The target is a bacterial nucleotidyltransferase: MKTDKSINQFGLRESDLAYIVKTLSRFDTIDKAIIFGSRAKGTYRNGSDVDIAIKGTIDLKTIAKLSYLLNQESFMPYKFDIVNYSKTQHGDLKEHIDRVGILIYDKNILQSA

The starting nanobody (VHH), numbered sequentially along the chain: QLQLVESGGGLVQAGGSLRLSCTASGSTYSMGWFRQGPGKEREFVAYILNDPGLIYYADSVKGRFTISRDNAKNTLYLQMNSLKSEDTAVYYCAALRTLLDDEFVWGKGTRVTVSS

In silico complex, binder last:
């Protein structure tokens, strides 16, 4: 069985991914979370950022709080970059997320459990 | 237009097994199973969130039900073992077409009845 707490497809420990999802679920205004960038493409290296797009009714306080919880409070060894998908003005970034993004959290699925 | 067609429902004795199938008419991002028992709201059963996916089960079915997906056939499966009368429900296939969709596409459902 290779589903233990070792490295997943994103280069993250499975327990860390579970922690990320649990942290996201604390925010009622976050509807979806999507890993993008090198970790979604499988081209990450040591020290690659964990790029997460969030969709929903997202304000700057939500971004700042989530970033603090993941980067400062969690003691995880990763650097997280959090972006608001709904307010991204950069067309290339939206296209990248749409093409290579991998959904890691959906409130409508997980809150139904 | 994406269509989902369930099959494999029927009458089965408690302790028995059944395998549900759901065939999609086109590509889907994620797929899963929900159910609606008599007099109850539709509830989550199992879901494959992405591919190669995060798989989630409702606590009531863990260890008894196994979800799987055959992407070559656009088909989702639910293997149901050790069936209980509480599993009696209409089982619905659900899918998201893309990671950004907010609404499921639903099948018409297949009925499972578990008798004592």
């Amino acid at each position: 069985m290779k589903t233990d707490k070792s490295i997943n497809q994103f280069g993250l420990r499975e327990s860390d991914l579970a922690y990320i999802v649990k942290t996201l679920s604390r925010f009622d205004t976050i509807d979806k979370a999507i890993i993008f960038g090198s970790r979604a493409k499988g081209t990450y290296r040591n020290g690659s950022d964990v790029d997460i797009a969030i969709k929903g009714t997202i304000d700057l306080k939500t971004i700042a709080k989530l970033s603090y919880l993941l980067n400062q409070e969690s003691f995880m060894p990763y650097k997280f970059d959090i972006v608001n998908y709904s307010k991204t003005q950069h067309g290339d970034l939206k296209e990248h997320i749409d093409r290579v993004g991998i959904l890691i959290y959906d409130k409508n699925i997980l809150q139904s459990a | 237009q994406l269509q989902l067609v369930e099959s494999g429902g029927g009458l089965v004795q408690a302790g028995g097994s059944l395998r549900l199938s759901c065939t999609a008419s086109g590509s889907t991002y994620s797929m899963g199973w929900f159910r609606q028992g008599p007099g109850k709201e539709r509830e989550f059963v199992a879901y494959i969130l992405n591919d190669p996916g995060l798989i989630y089960y409702a606590d009531s079915v863990k260890g008894r039900f196994t979800i799987s997906r055959d992407n070559a056939k656009n088909t989702l499966y639910l293997q149901m073992n050790s069936l209980k009368s509480e599993d009696t429900a209409v089982y619905y296939c659900a899918a998201l077409r893309t990671l950004l969709d907010d609404e499921f596409v639903w099948g018409k459902g297949t009925r499972v009845t578990v008798s004592s």

All structures and binding outcomes here are computed predictions, and none comes from an assay.

## Trial 1: Phe104Leu

The binder's Phe104, near the end of CDR3, rested against Ile109 in a target helix. Following Phe104Leu, the complex showed greatly improved predicted binding, and this variant became the current lead. Leucine kept the contact, and binder Leu96 now reached target Ile109 too. The smaller side chain probably let the two leucines close around it.

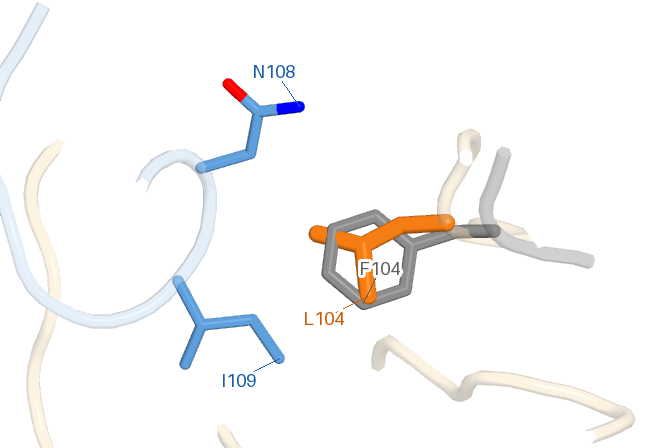
Phe104Leu beside target Asn108 and Ile109, with the old side chain gray, the new one orange and target residues blue. Throughout, dashed lines are the polar contacts of just the one model drawn; the description keeps to bonds found in a majority of the models.

## Trial 2: Ser30Ile and Leu54His

Ser30 in CDR1 had no steady partner, while Leu54 in CDR2 lay against target Leu17 and Ile104. Predicted affinity following Ser30Ile and Leu54His turned out far lower, and the pair was dropped. The binder could not be placed reliably on the target, leaving no new contacts to interpret. Polar histidine may suit that greasy patch poorly, but either change could have been responsible.

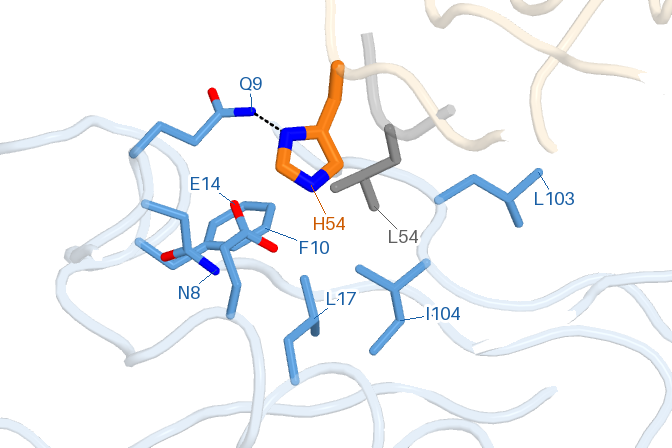
Leu54His with target residues including Phe10, Leu17 and Ile104.

## Trial 3: Tyr29Ile

Tyr29 in CDR1 leaned on target Leu103, a strand residue, and hydrogen-bonded to its backbone. Tyr29Ile was a large loss for modelled binding. Isoleucine only grazed that leucine, and binder Leu99 lost its backbone hydrogen bond to target Lys32. A short, branched side chain apparently replaced neither tyrosine's reach nor its polar tip.

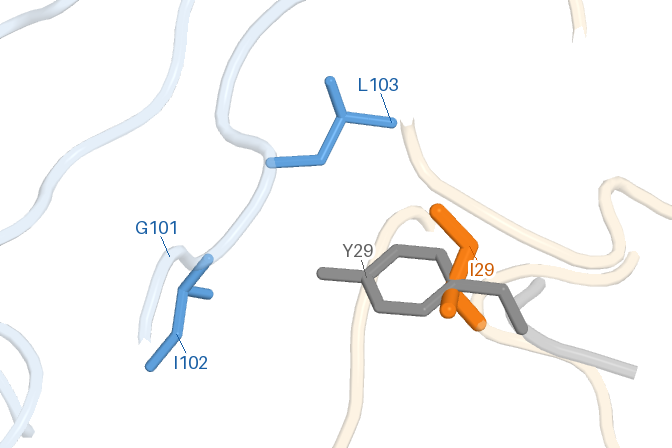
Tyr29Ile beside target Gly101, Ile102 and Leu103.

## Trial 4: Tyr47Met

Tyr47, at the start of CDR2, touched target Ile109. Tyr47Met was a predicted regression from the current lead. Methionine kept that contact, although binder Leu99 came away from target Gly101. The rigid ring may have supported the interface better than a flexible chain, but the contacts explain little here.

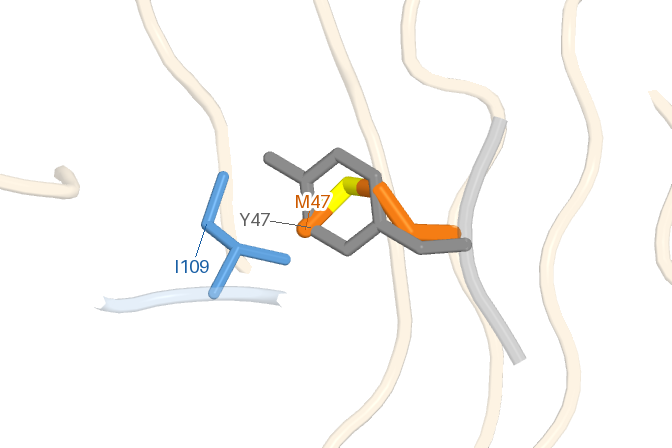
Tyr47Met next to target Ile109.

## Trial 5: Leu99Met

Leu99 in CDR3 sat against target Ile34, Gly101 and Leu103, with a backbone hydrogen bond to Lys32. Binding was computed for Leu99Met, which helped and was carried forward. Methionine kept these contacts and added target Ile102. Elsewhere, binder Phe34 met target Ile109, binder Phe44 met target Leu110, and binder Asp102 gained a backbone hydrogen bond to target Asn108. The longer, unbranched chain probably followed the nonpolar surface of the strands more closely.

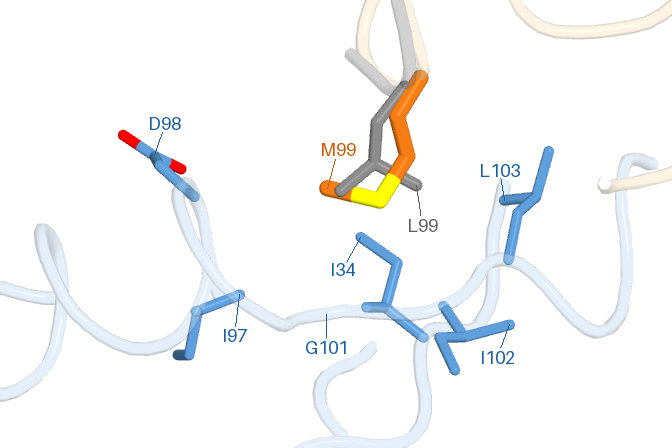
Leu99Met among target residues including Ile34, Gly101, Ile102 and Leu103.

## Trial 6: Leu49Tyr and Leu96Ala

Leu49 in CDR2 covered target Leu103, Ile104 and Tyr105, and Leu96 in CDR3 touched target Ile109. Following Leu49Tyr and Leu96Ala, the complex showed severely impaired predicted binding.

Tyrosine traded target Tyr105 for Ile109 and a hydrogen bond to the Asp106 backbone, while alanine made no lasting contact. Binder Phe44 also reached target Ile109, but binder Asn50 lost its hold on target Ile102 and Leu103, and binder Met99 lost its bond to target Lys32. Crowding along the strand and lost packing at the helix may both have contributed.

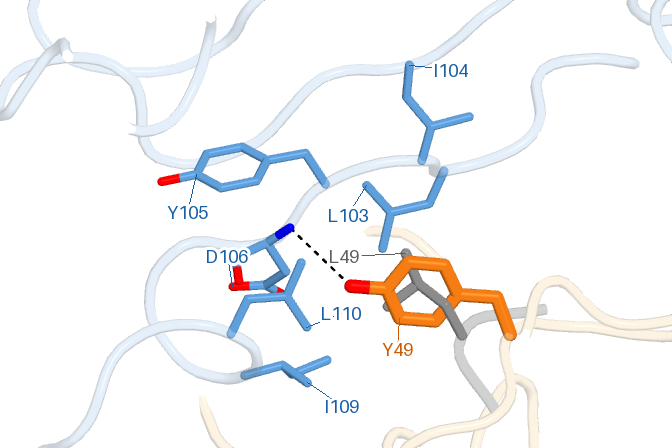
Leu49Tyr with target Leu103 through Asp106, Ile109 and Leu110.

## Trial 7: Asp101Tyr

Asp101 in CDR3 contacted target Lys32 through a backbone hydrogen bond. Computed affinity following Asp101Tyr turned out lower. Tyrosine kept that bond and added nothing, so the contacts do not explain the drop. Losing a negative charge near the target's lysines is one possible cause.

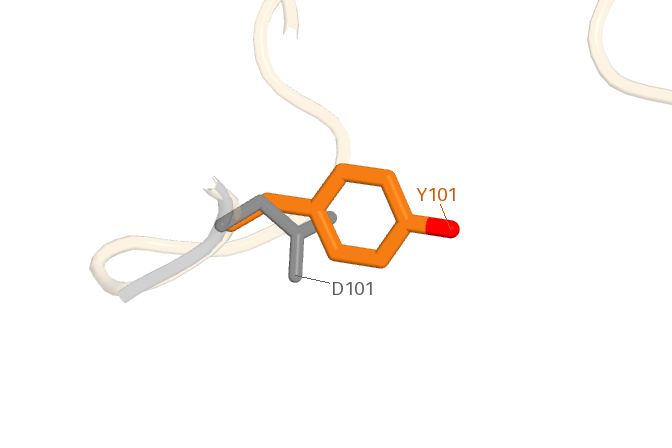
Asp101Tyr, with no target residue close enough to be drawn.

## Trial 8: Tyr29Phe

Tyr29Phe removed the hydroxyl from the binder tyrosine that lay on target Leu103 and bonded to its backbone. The change was a loss for predicted binding. The ring still touched that leucine, but the hydrogen bond vanished, binder Leu54 left target Leu17, and binder Met99 left target Ile102. This suggests that the hydroxyl helped align the binder with the strand.

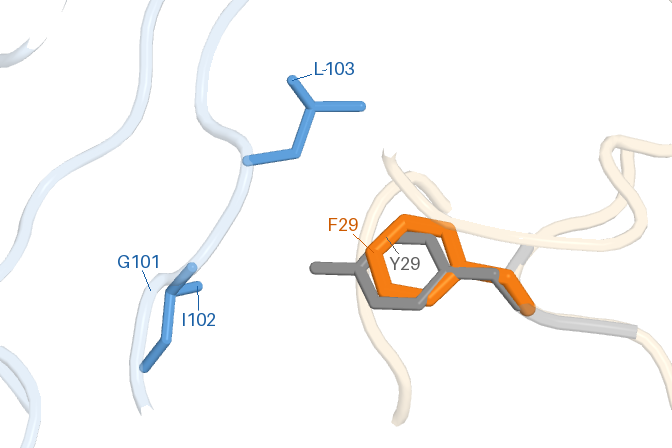
Tyr29Phe beside target Gly101, Ile102 and Leu103.

## Trial 9: Ser30Arg and Pro52Ile

In the current lead, binder Ser30 only brushed target Ile109, and Pro52 in CDR2 scarcely reached target Gln9. Ser30Arg with Pro52Ile was a large predicted regression.

Arginine bonded to the backbone of target Leu103, isoleucine met target Gln9, Phe10 and Ile102, and binder Asp51 gained a backbone bond to target Gln9. However, binder Leu49 lost target Leu103 and Tyr105, and binder Asn50 lost target Ile102. The new contacts seem to have displaced more valuable strand packing, though neither change was tested alone.

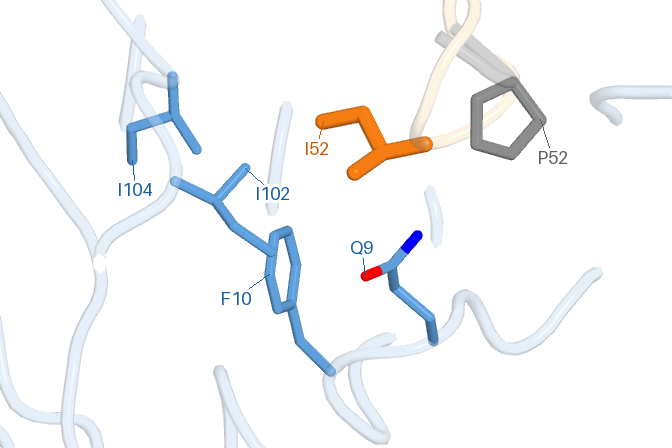
Pro52Ile near target Gln9, Phe10, Ile102 and Ile104, with the old binder laid onto the new pose.

## Trial 10: Met99Phe and Leu100Phe

Binder Met99 touched target Ile34 and Gly101 through Leu103, while its CDR3 neighbour Leu100 touched target Tyr85. Binding was modelled for Met99Phe with Leu100Phe, which hurt it badly. Phe99 exchanged target Gly101 and Ile102 for Ile97 and Asp98, and Phe100 left target Tyr85 for Asp98. Both kept their backbone bonds, but binder Asp102 lost its bond to target Asn108. Adjacent rigid rings were probably too bulky to sit as the old side chains had.

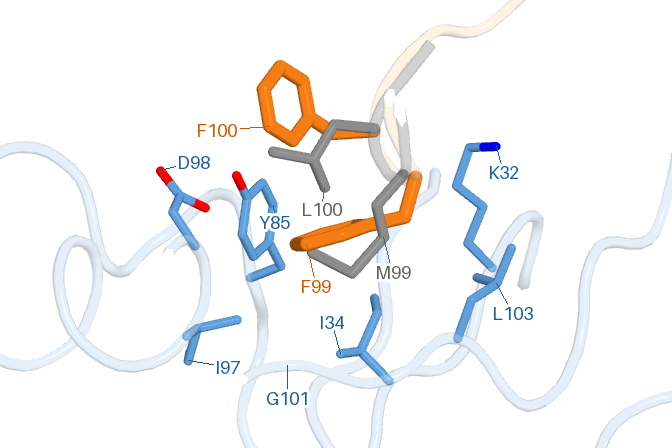
Met99Phe and Leu100Phe with target residues including Ile34, Tyr85, Ile97 and Asp98.

## Trial 11: Leu100Arg

Besides touching target Tyr85, binder Leu100 made a backbone hydrogen bond to target Lys55. Following Leu100Arg, the complex showed weaker predicted binding. Arginine kept both interactions and reached target Asp98 without forming a salt bridge, while binder Asp102 again lost its bond to target Asn108. A long, positive side chain may be unwelcome beside target Lys32 and Lys55.

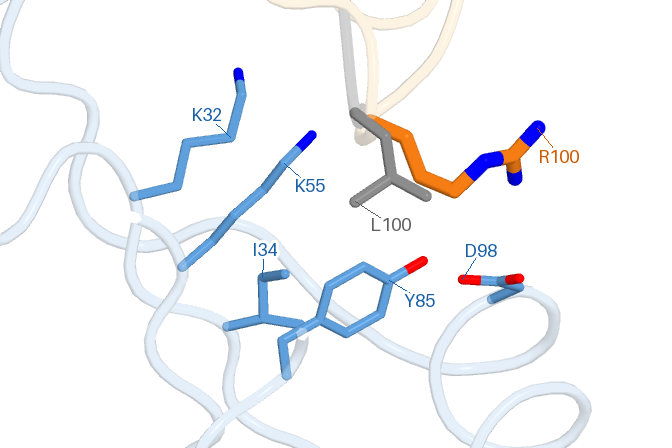
Leu100Arg among target Lys32, Ile34, Lys55, Tyr85 and Asp98.

## Trial 12: Pro52Val and Leu100Ile

Binder Pro52 made only glancing contact with target Gln9, and binder Leu100 engaged target Tyr85 and Lys55. Predicted affinity following Pro52Val and Leu100Ile turned out higher, so both joined the current lead. Valine settled against target Ile102, while isoleucine kept target Tyr85 but gave up the backbone bond to Lys55. Added nonpolar contact on the strand is a plausible reason, although the credit cannot be assigned to either change.

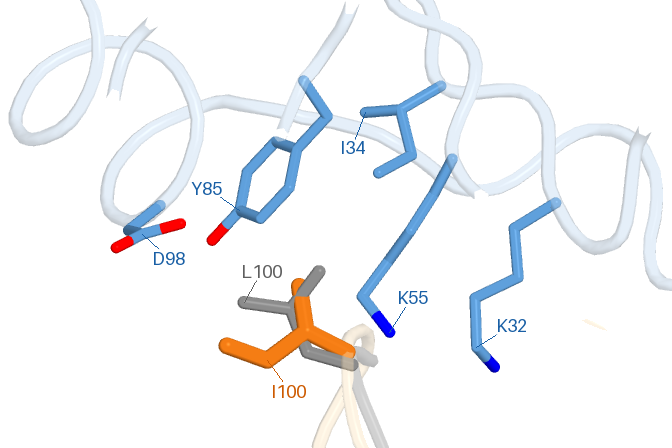
Leu100Ile among target Lys32, Ile34, Lys55, Tyr85 and Asp98.

## Trial 13: Val52Gln

The binder's new Val52 rested on target Ile102. Val52Gln was roughly binding-neutral in the prediction, so valine stayed. Glutamine touched both target Ile102 and Gln9, while binder Leu54 lost target Leu17. The gain and loss may have cancelled at a position that can accept a polar side chain.

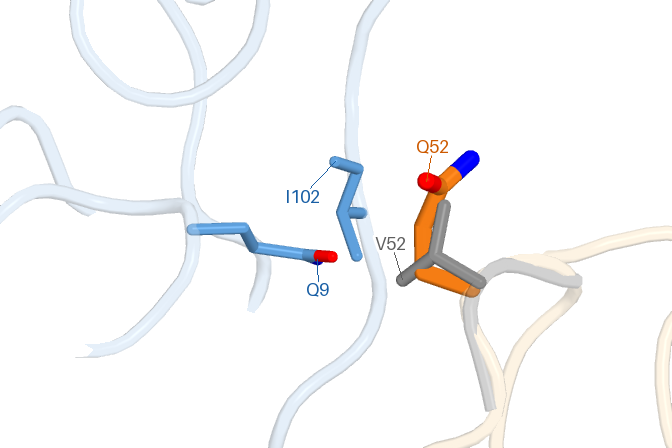
Val52Gln beside target Gln9 and Ile102.

## Trial 14: Met99Leu

Binder Met99 now spanned target Ile34, Ile97, Gly101 and Ile102. Met99Leu, restoring the starting residue, was a computed step back from the current lead. Leucine retained only target Ile34 and the backbone bond to Lys32, although binder Ile100 gained a backbone bond to target Lys55. As in trial 5, methionine's reach appeared to matter.

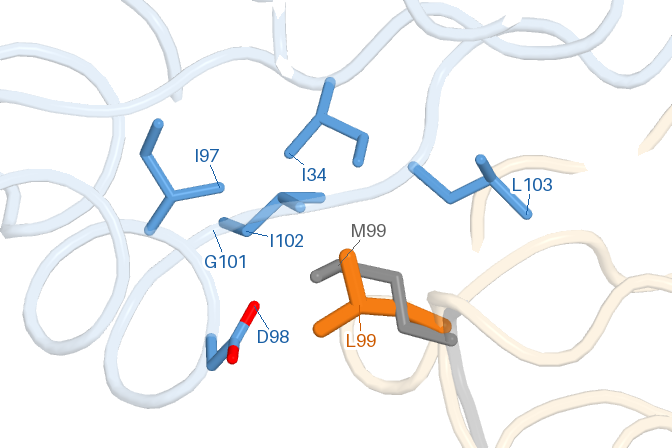
Met99Leu with target residues including Ile34, Ile97, Gly101 and Ile102.

## Trial 15: Ile100Val

Binder Ile100 lay against Tyr85 in a target helix. Binding was computed for Ile100Val, which neither helped nor hurt appreciably, and isoleucine was retained. Valine made the same contact, suggesting that the extra carbon contributed little.

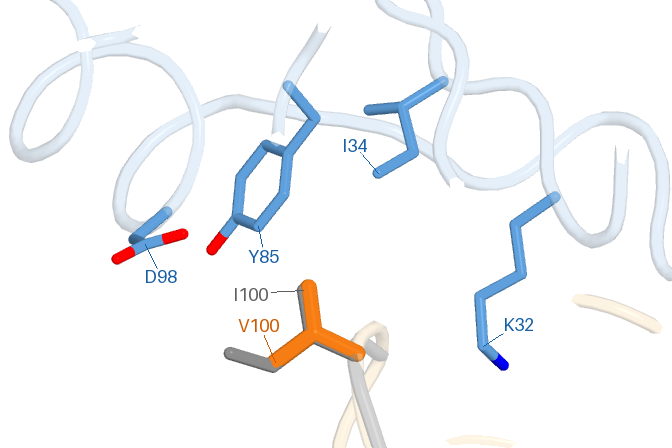
Ile100Val near target Lys32, Ile34, Tyr85 and Asp98.

## Trial 16: Leu49Phe and Asp102Lys

Binder Leu49 lay along target Leu103 through Tyr105, and Asp102 in CDR3 formed a salt bridge with target Lys55. Following Leu49Phe and Asp102Lys, the complex showed impaired modelled binding.

Phenylalanine added target Asp106, Ile109 and Leu110, but the new lysine lost the bridge and merely skimmed target Lys32 and Asn108. Binder Asn50 lost its bond to target Leu103, and binder Val52 left target Ile102. Charge reversal could explain the result, as could the ring crowding its CDR2 neighbours.

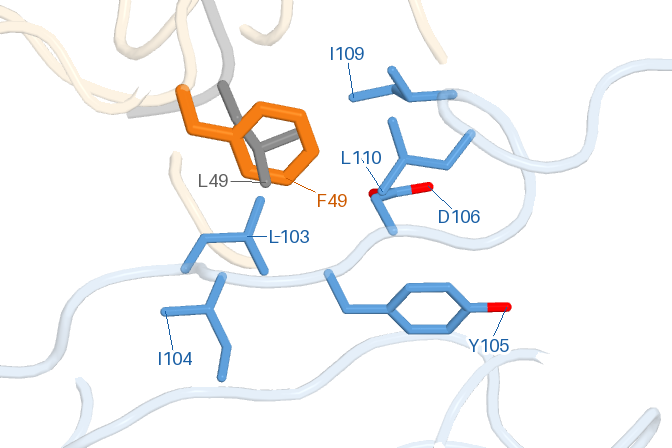
Leu49Phe with target Leu103 through Asp106, Ile109 and Leu110.

## Trial 17: Tyr29Phe and Asp101Ser

Binder Tyr29 held target Leu103 by packing and a hydrogen bond, and binder Asp101 made a backbone bond to target Lys32. Expected affinity following Tyr29Phe and Asp101Ser turned out lower. Serine preserved its backbone bond, whereas phenylalanine kept only the packing. Given trial 8, the missing hydroxyl could account for the loss, leaving serine's own effect unknown.

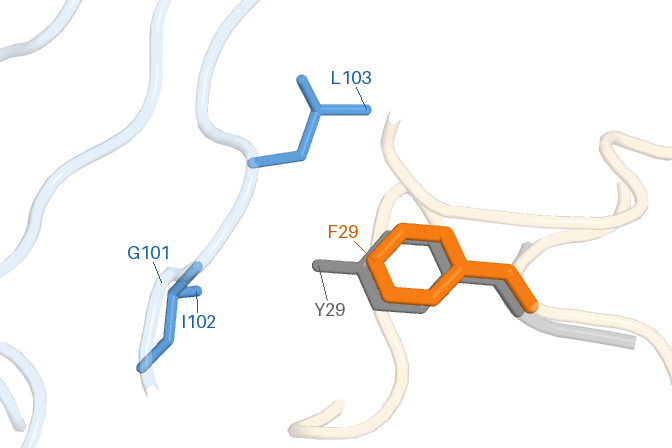
Tyr29Phe alongside target Gly101, Ile102 and Leu103.

## Trial 18: Met99Ser

Met99Ser shortened the binder side chain that touched target Ile34, Ile97, Gly101 and Ile102. It was a loss for predicted binding. Serine kept only the backbone bond to target Lys32, and binder Ile100 gained one to target Lys55. These bonds apparently could not make up for the missing hydrophobic contact.

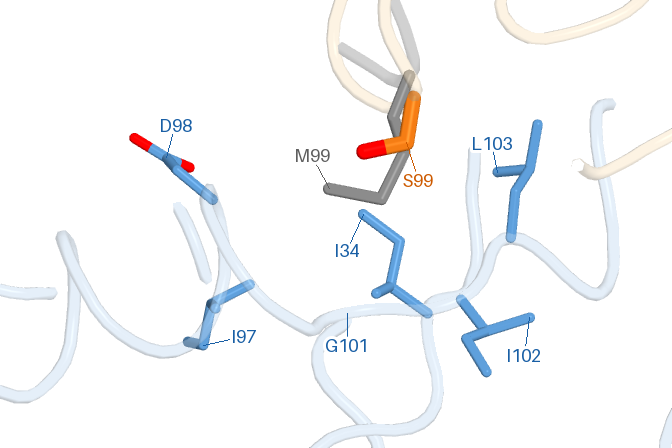
Met99Ser with target residues including Ile34, Ile97, Gly101 and Ile102.

## Trial 19: Leu54Ile

Binder Leu54 touched target Leu17 in a helix and Ile104 in the strand. Leu54Ile was predicted to bind about as well as the current lead and was not kept. Isoleucine contacted target Phe10 instead, probably exchanging one hydrophobic patch for another of similar value.

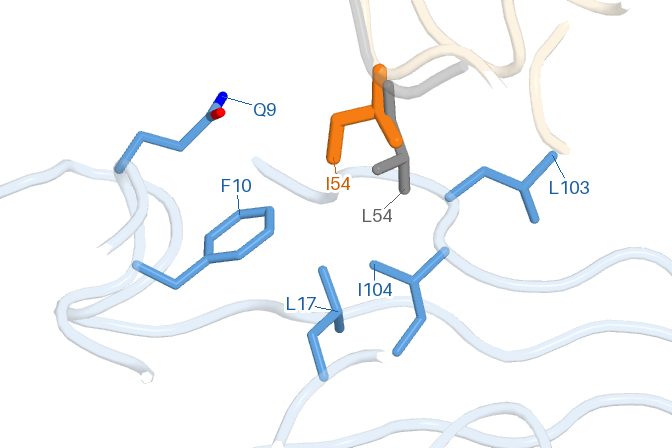
Leu54Ile near target Gln9, Phe10, Leu17, Leu103 and Ile104.

## What the predictions favor

The best design came from trial 12 and carried Pro52Val, Leu99Met, Leu100Ile and Phe104Leu. It was predicted to bind far better than the start, with a confidently modelled interface.

Its sequence: QLQLVESGGGLVQAGGSLRLSCTASGSTYSMGWFRQGPGKEREFVAYILNDVGLIYYADSVKGRFTISRDNAKNTLYLQMNSLKSEDTAVYYCAALRTMIDDELVWGKGTRVTVSS

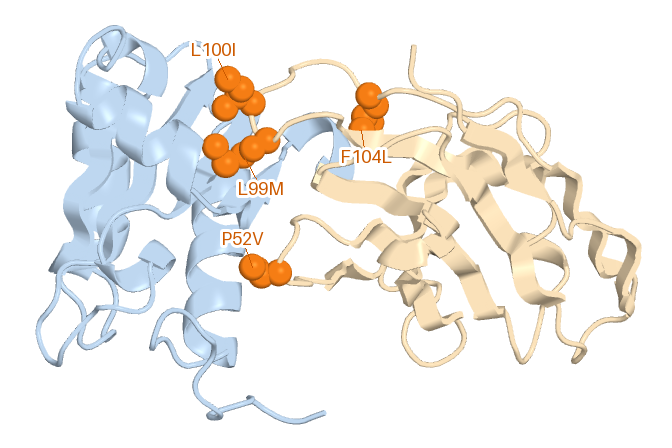
The final complex, with the target pale blue, the binder pale orange and side chains that differ from the start as orange spheres.

The predictions favor a binder that fits closely along the target strand from Ile102 to Tyr105. On the binder, that means tyrosine at 29 for both ring and hydroxyl, leucine at 49, and Asn50 left free to bond to the target backbone. Around target Ile109, they favor the binder's cluster of Phe34, Tyr47, Leu96 and Leu104, with leucine much preferred to phenylalanine at 104 and tyrosine preferred to methionine at 47.

In CDR3, they favor long, flexible methionine at 99, a compact aliphatic residue at 100, and retaining Asp101 and Asp102 near target Lys32 and Lys55. Binder positions 52 and 54 allow some latitude, accepting valine or glutamine and leucine or isoleucine, respectively.

The binder changes to avoid are removing the hydroxyl at 29, shortening 99, and placing arginine at 100 or tyrosine at 101. Larger residues at 30, rings at 49, 99 or 100, isoleucine at 52, histidine at 54, alanine at 96 and lysine at 102 are also suspect, though each was tested only in a pair. Variants that gained contacts while loosening the existing hold on the strand were repeatedly predicted to bind worse.